Target: bacterial MAFB alternative.

Target sequence: MVGEEIANGHAFDKHVIEQSEFKELGISTKEQFAAHIEKVVKNPTSSKNFSGGRTAYWDEPSGTVVIRNPKSADGGTAFRPTNGRAYYDNLR

Starting binder sequence: GPGKSMAELLQEFLGVLGENPAFSYPMDDLHTKFQKAFAAAKTPEEAREVIRQMRADMEVVAEEDRRREALAAQ

Backbone model:
């Protein structure tokens, strides 16, 4: 499960705990984060493939970017960028 | 050249982030650091300095990531 892989990687400690990016969405546990990531991946507002077999997913309602990276040990990352969709649009 | 506007600097900033996606823990740390630093920049001069520092730090991490990936492929 993509959501479990990413939530058990660096993104949880960095973006949920250290940065509290998901506090207003009620996401504070690895299980909640994994479920949110899975929801975004299954029904994104936008998604795109880009170099290296990588895929990005944008969820407008939550302001979440999910990035799958097959070269990463933890499968990728998920976060709420300060500049919102513009961050996602500029991924290459 | 003459100073870029904050809007132009934002586009340059986002471009640098997009060239260096947050695929490793160190690179993700830099994304977090510089998104906060850019958000705190109040003048074009501060924003240009954030971008300069970001390019320098990201070049180091990207080279290390490339070297690690090359070694893992052996």

No measurements enter this account; every structure and outcome is a prediction.

## Round 1

Carrying E19K/K36R, the binder is predicted to bind far less readily than the starting design. Binder Glu19 originally forms a salt bridge with target Arg92, and binder Lys36 hydrogen-bonds to target Gln19. The variant has no reliable pose. Placing lysine beside arginine plausibly turns attraction into repulsion, though the bulkier Arg36 may also contribute.

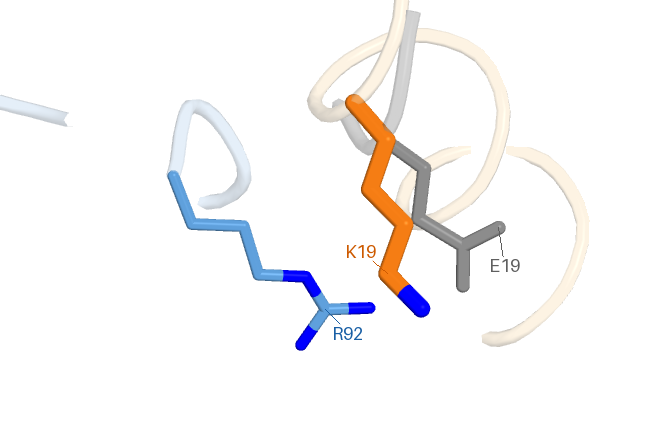
E19K near target Arg92, with the old side chain gray, the new one orange and target residues blue. Each close-up shows one of several predicted models, with close polar atoms joined by dashes; the discussion ignores those that don't recur across predictions.

## Round 2

Introduced into the starting design, E19Q/F23L produces essentially no net change in predicted binding. The binder's new Gln19 rests against target Arg92 without a salt bridge, suggesting that neutrality is tolerated here. In the binder's loop, Leu23 retains phenylalanine's contacts with target Arg54, Ile67 and Asn69 but loses Phe50. Neither change is kept.

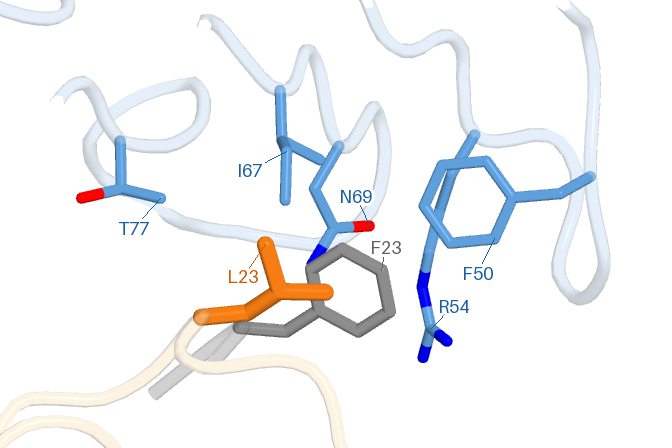
F23L among target Phe50, Arg54, Ile67 and Asn69.

## Round 3

With L10I/E69D, modelled binding comes out weaker than for the starting design. Binder Leu10 only grazes target Asn83, as binder Glu69 does target Lys71, and the variant cannot be placed confidently. Such marginal contacts do not explain the loss, although both replacements are generally less favorable in helices.

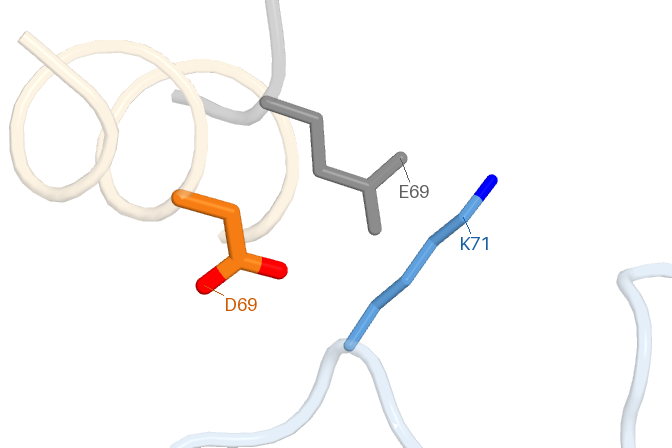
E69D near target Lys71.

## Round 4

The predicted affinity conferred by L17N/P21T trails that of the starting design by a wide margin. Binder Leu17 originally lies against target Tyr87, while binder Pro21 brushes target Phe50 and Leu91. No dependable pose remains. Losing a nonpolar partner for the tyrosine ring, loosening the loop, or both could be responsible.

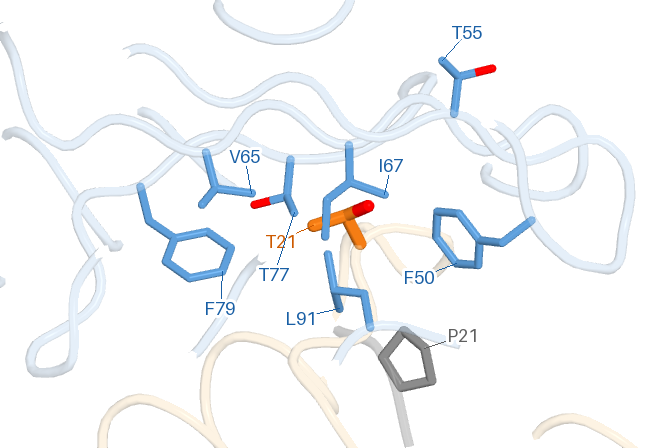
P21T laid onto the earlier pose, near target Phe50 and Leu91.

## Round 5

For F23L/Y25F, predicted binding is about unchanged, and the starting design is retained. Binder Leu23 again contacts target Arg54, Ile67 and Asn69 without reaching Phe50. Binder Phe25 sits against target His10 as tyrosine did, so the hydroxyl appears dispensable.

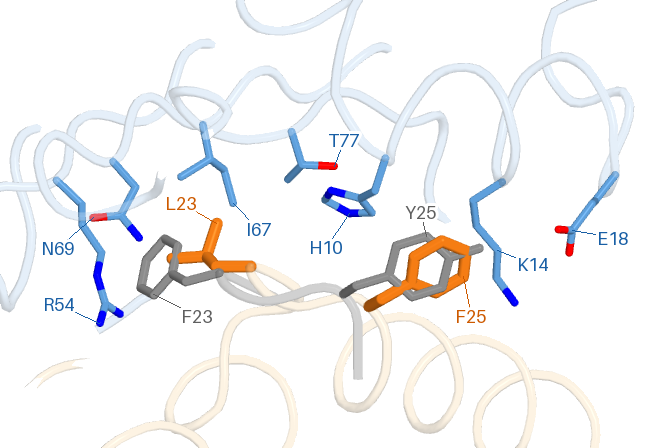
F23L/Y25F with target His10, Arg54, Ile67 and Asn69.

## Round 6

Bearing D29S alone, the binder is expected to bind much less readily. Asp29, in its second helix, forms a salt bridge with target Lys14; with serine, the complex has no trustworthy pose. A short, uncharged side chain probably cannot replace this electrostatic anchor.

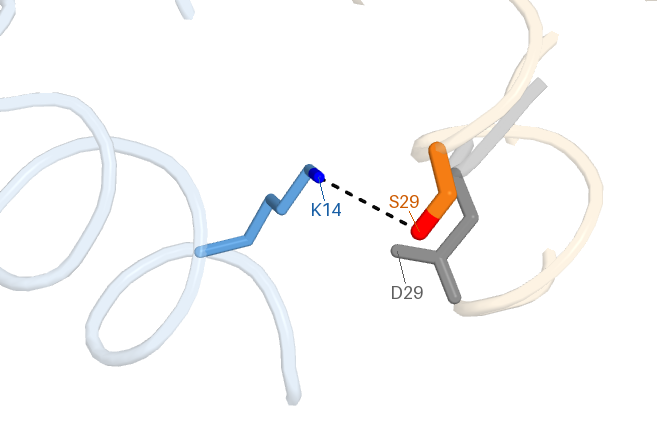
D29S near target Lys14.

## Round 7

Introduced into the starting design, G15N/E46Q produces a large gain in predicted binding and gives the best design so far. Binder Gly15 skims target Asn90, and asparagine extends this light contact to Arg92. Binder residue 46 has no persistent target contact in either form.

Elsewhere, binder Gln11 gains a hydrogen bond to target Asn90 and binder Gln35 settles against target Pro81 and Tyr87, while binder Phe23 loses target Phe50. The interface may be seated better overall, but neither change can be credited separately. Both are carried forward.

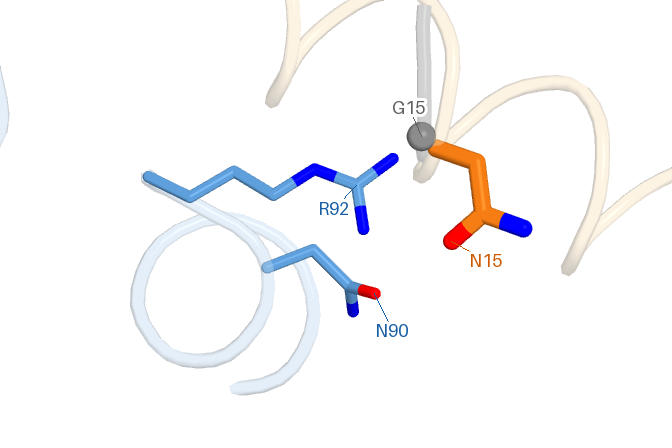
G15N near target Asn90 and Arg92.

## Round 8

With D29M/H31M, computed binding comes out far weaker than for the best design so far. Binder Asp29 previously pairs with target Lys14, and binder His31 both hydrogen-bonds to and rests on target Tyr87. The variant's placement is uncertain. Methionine is poorly suited to either polar interaction; given round 6, losing the aspartate could suffice.

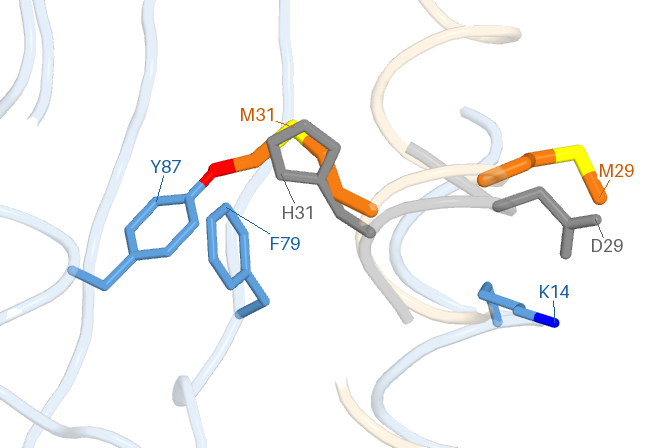
D29M/H31M with target Lys14, Phe79 and Tyr87.

## Round 9

The predicted affinity conferred by D29S, now on the G15N/E46Q background, falls far below that of the best design so far. Binder Asp29's packing and salt bridge with target Lys14 again give way to an unreliable pose. The earlier gain apparently does not lessen dependence on this charge pair.

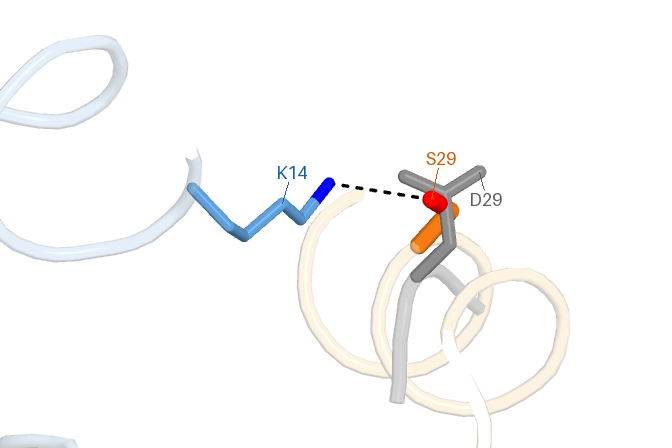
D29S beside target Lys14.

## Round 10

For Q11L/G18Y, predicted binding is greatly weakened relative to the best design so far. Binder Gln11 previously hydrogen-bonds to target Asn90, and binder Gly18 makes a backbone-to-backbone hydrogen bond with target Arg92. No convincing pose emerges. Leucine's side chain cannot hydrogen-bond, and tyrosine may crowd the close approach of the backbones.

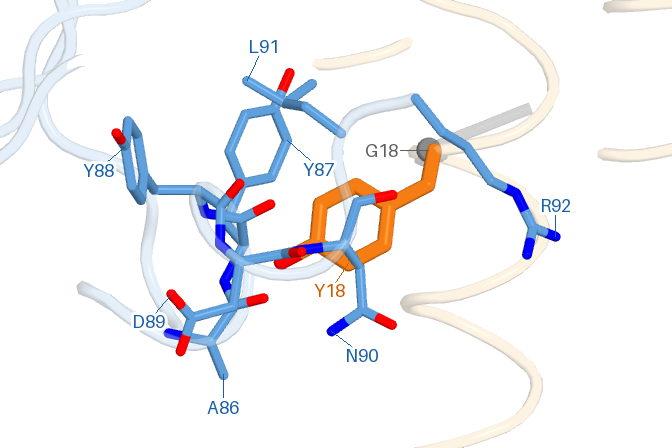
G18Y laid onto the earlier pose, near target Asn90, Leu91 and Arg92.

## Round 11

Carrying F13W/K36Q, the binder is predicted to bind far less readily than the best design so far. Binder Phe13 scarcely meets target Asn83, while binder Lys36 hydrogen-bonds to target Gln19. The variant lacks a reliable pose. Glutamine may lack lysine's reach, or tryptophan may disturb the binder's own packing; the contacts do not distinguish these possibilities.

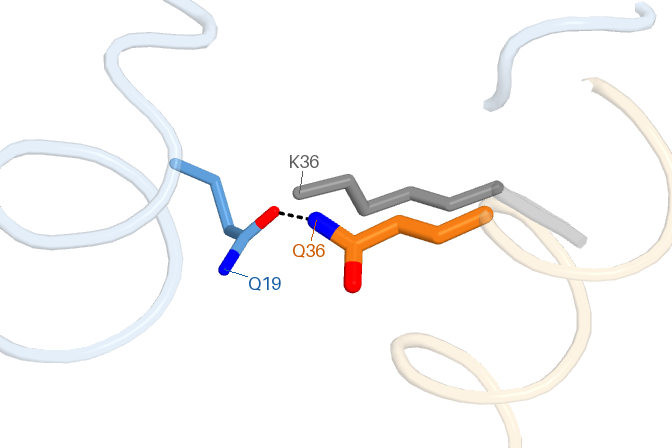
K36Q near target Gln19.

## Round 12

Introduced into the best design so far, A22P produces a large gain in predicted binding and is carried forward. Ala22, in the binder's loop, only lightly touches target Ile67, Thr77 and Tyr87, whereas proline packs against Ile67 and Phe79. Its ring probably fills this hydrophobic strand surface while stiffening the loop. Binder Phe23 regains target Phe50 as binder Pro21 leaves it, and binder Asp28 stops packing against target His10.

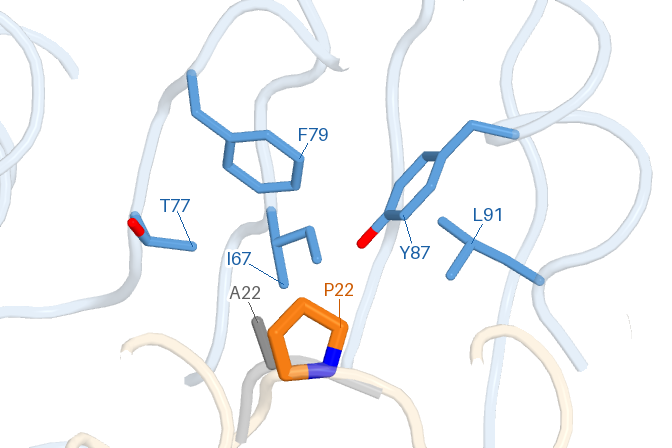
A22P with target Ile67, Thr77, Phe79 and Tyr87.

## Round 13

With P21I, modelled binding comes out far weaker than for the best design so far. Binder Pro21 merely brushes target Leu91 and Arg92; isoleucine instead contacts target Arg54, adding a backbone hydrogen bond. Binder Asp28 also regains packing on target His10. However, binder Leu14, Pro22 and Phe23 lose target Tyr87, Ile67 and Phe50, respectively. Consistent with round 4, Pro21 seems to hold the loop in a shape that serves its neighbors.

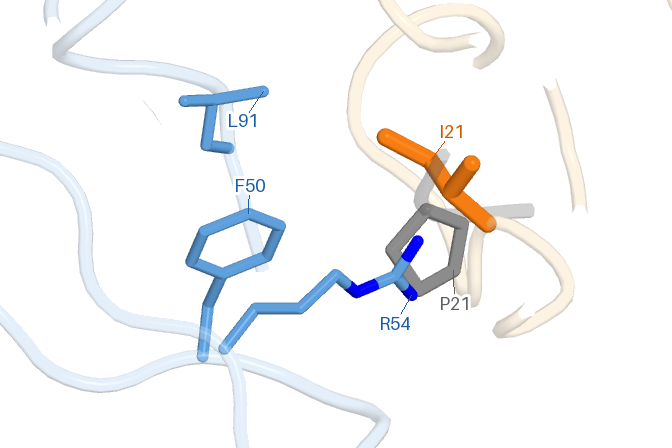
P21I near target Phe50, Arg54 and Leu91, with the old binder laid onto the new pose.

## Round 14

The predicted affinity conferred by Q11V/L14I lies well behind that of the best design so far, a large loss. Binder Val11 gives up glutamine's hydrogen bond to target Asn90. Binder Ile14 keeps leucine's contacts with target Asn83, Ala86 and Asn90 but misses Tyr87. New contacts, from binder Pro21 to target Phe50 and binder Glu69 to target Lys71, do not compensate. These beta-branched residues may fit the target's helix poorly and destabilize the binder's own.

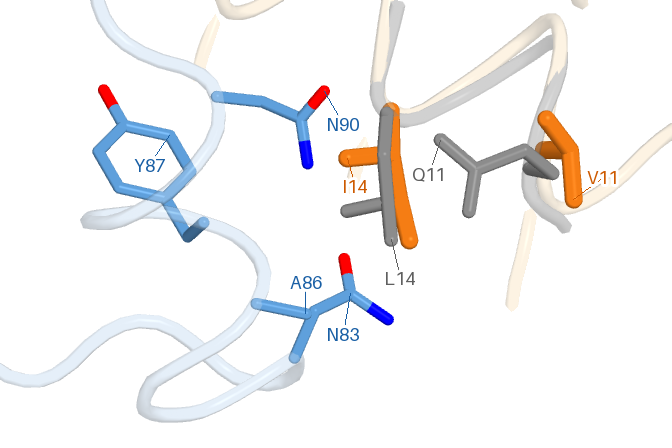
Q11V/L14I with target Asn83, Ala86, Tyr87 and Asn90.

## Round 15

For N15Q/H31L, predicted binding roughly matches the best design so far, and neither change is kept. Binder Asn15 by now has a backbone hydrogen bond with target Arg92, whereas glutamine only grazes Asn90. Binder Leu31 exchanges histidine's hydrogen bond to target Tyr87 for nonpolar packing on Phe79 and Tyr87.

Binder Pro21, Pro22 and Phe23 gain packing on target Leu91, Thr77 and Asn69, respectively, while binder Gln35 loses target Pro81 and Tyr87. Gains and losses may cancel.

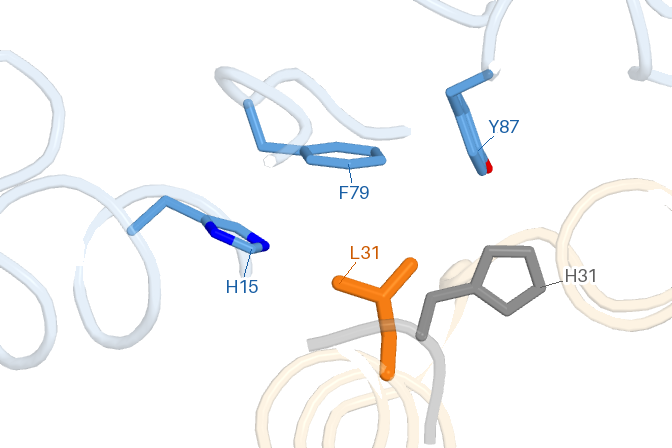
H31L with target His15, Phe79 and Tyr87.

## Round 16

Bearing R55K, the binder is expected to bind about as before, and the change is not kept. Neither residue, in the binder's third helix, makes lasting target contact, and the positive charge is preserved.

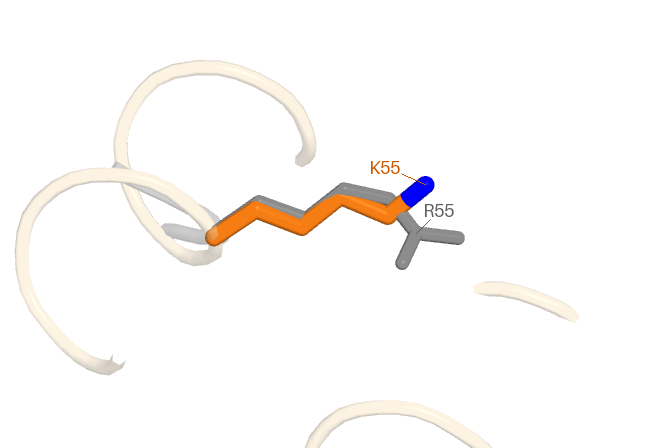
R55K, with no target residue close enough to be drawn.

## Final design

The best design overall carries G15N/A22P/E46Q. It has a confidently modelled interface and is predicted to bind far better than the starting design.

Final sequence: GPGKSMAELLQEFLNVLGENPPFSYPMDDLHTKFQKAFAAAKTPEQAREVIRQMRADMEVVAEEDRRREALAAQ

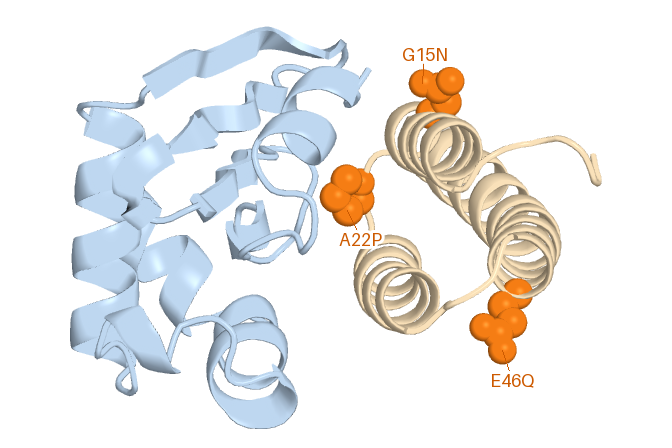
The final complex, with the target pale blue, the binder pale orange and side chains differing from the start as orange spheres.

## What the target wants from a binder

The predictions favor a rigid, nonpolar loop against the target's strands. Binder Pro21 appears to set its shape, Pro22 covers target Ile67 and Phe79, and Phe23 meets target Phe50, Arg54 and Ile67, with leucine also tolerated at that position.

In the binder's first helix, the favored arrangement places Leu14 and Leu17 against target Tyr87, polar Gln11 at target Asn90, and Asn15, small Gly18 and acidic Glu19 beside target Arg92. Neutral glutamine also appears acceptable at binder position 19.

In the second helix, the clearest preference is for binder Asp29 opposite target Lys14. Binder position 25 accepts tyrosine or phenylalanine against target His10, and position 31 histidine or leucine against target Tyr87. Binder Lys36 hydrogen-bonds to target Gln19. Binder Asp28 bonds to target His10, His15 and Thr77, and binder Gln35 to target Thr82, though neither is varied.

The predictions argue most directly against neutralizing binder Asp29 or replacing Pro21. With less certainty, because the changes come in pairs, they disfavor positive charge at binder position 19, bulk at 18, a polar residue at 17, beta-branching at 11 and 14, and replacing Lys36.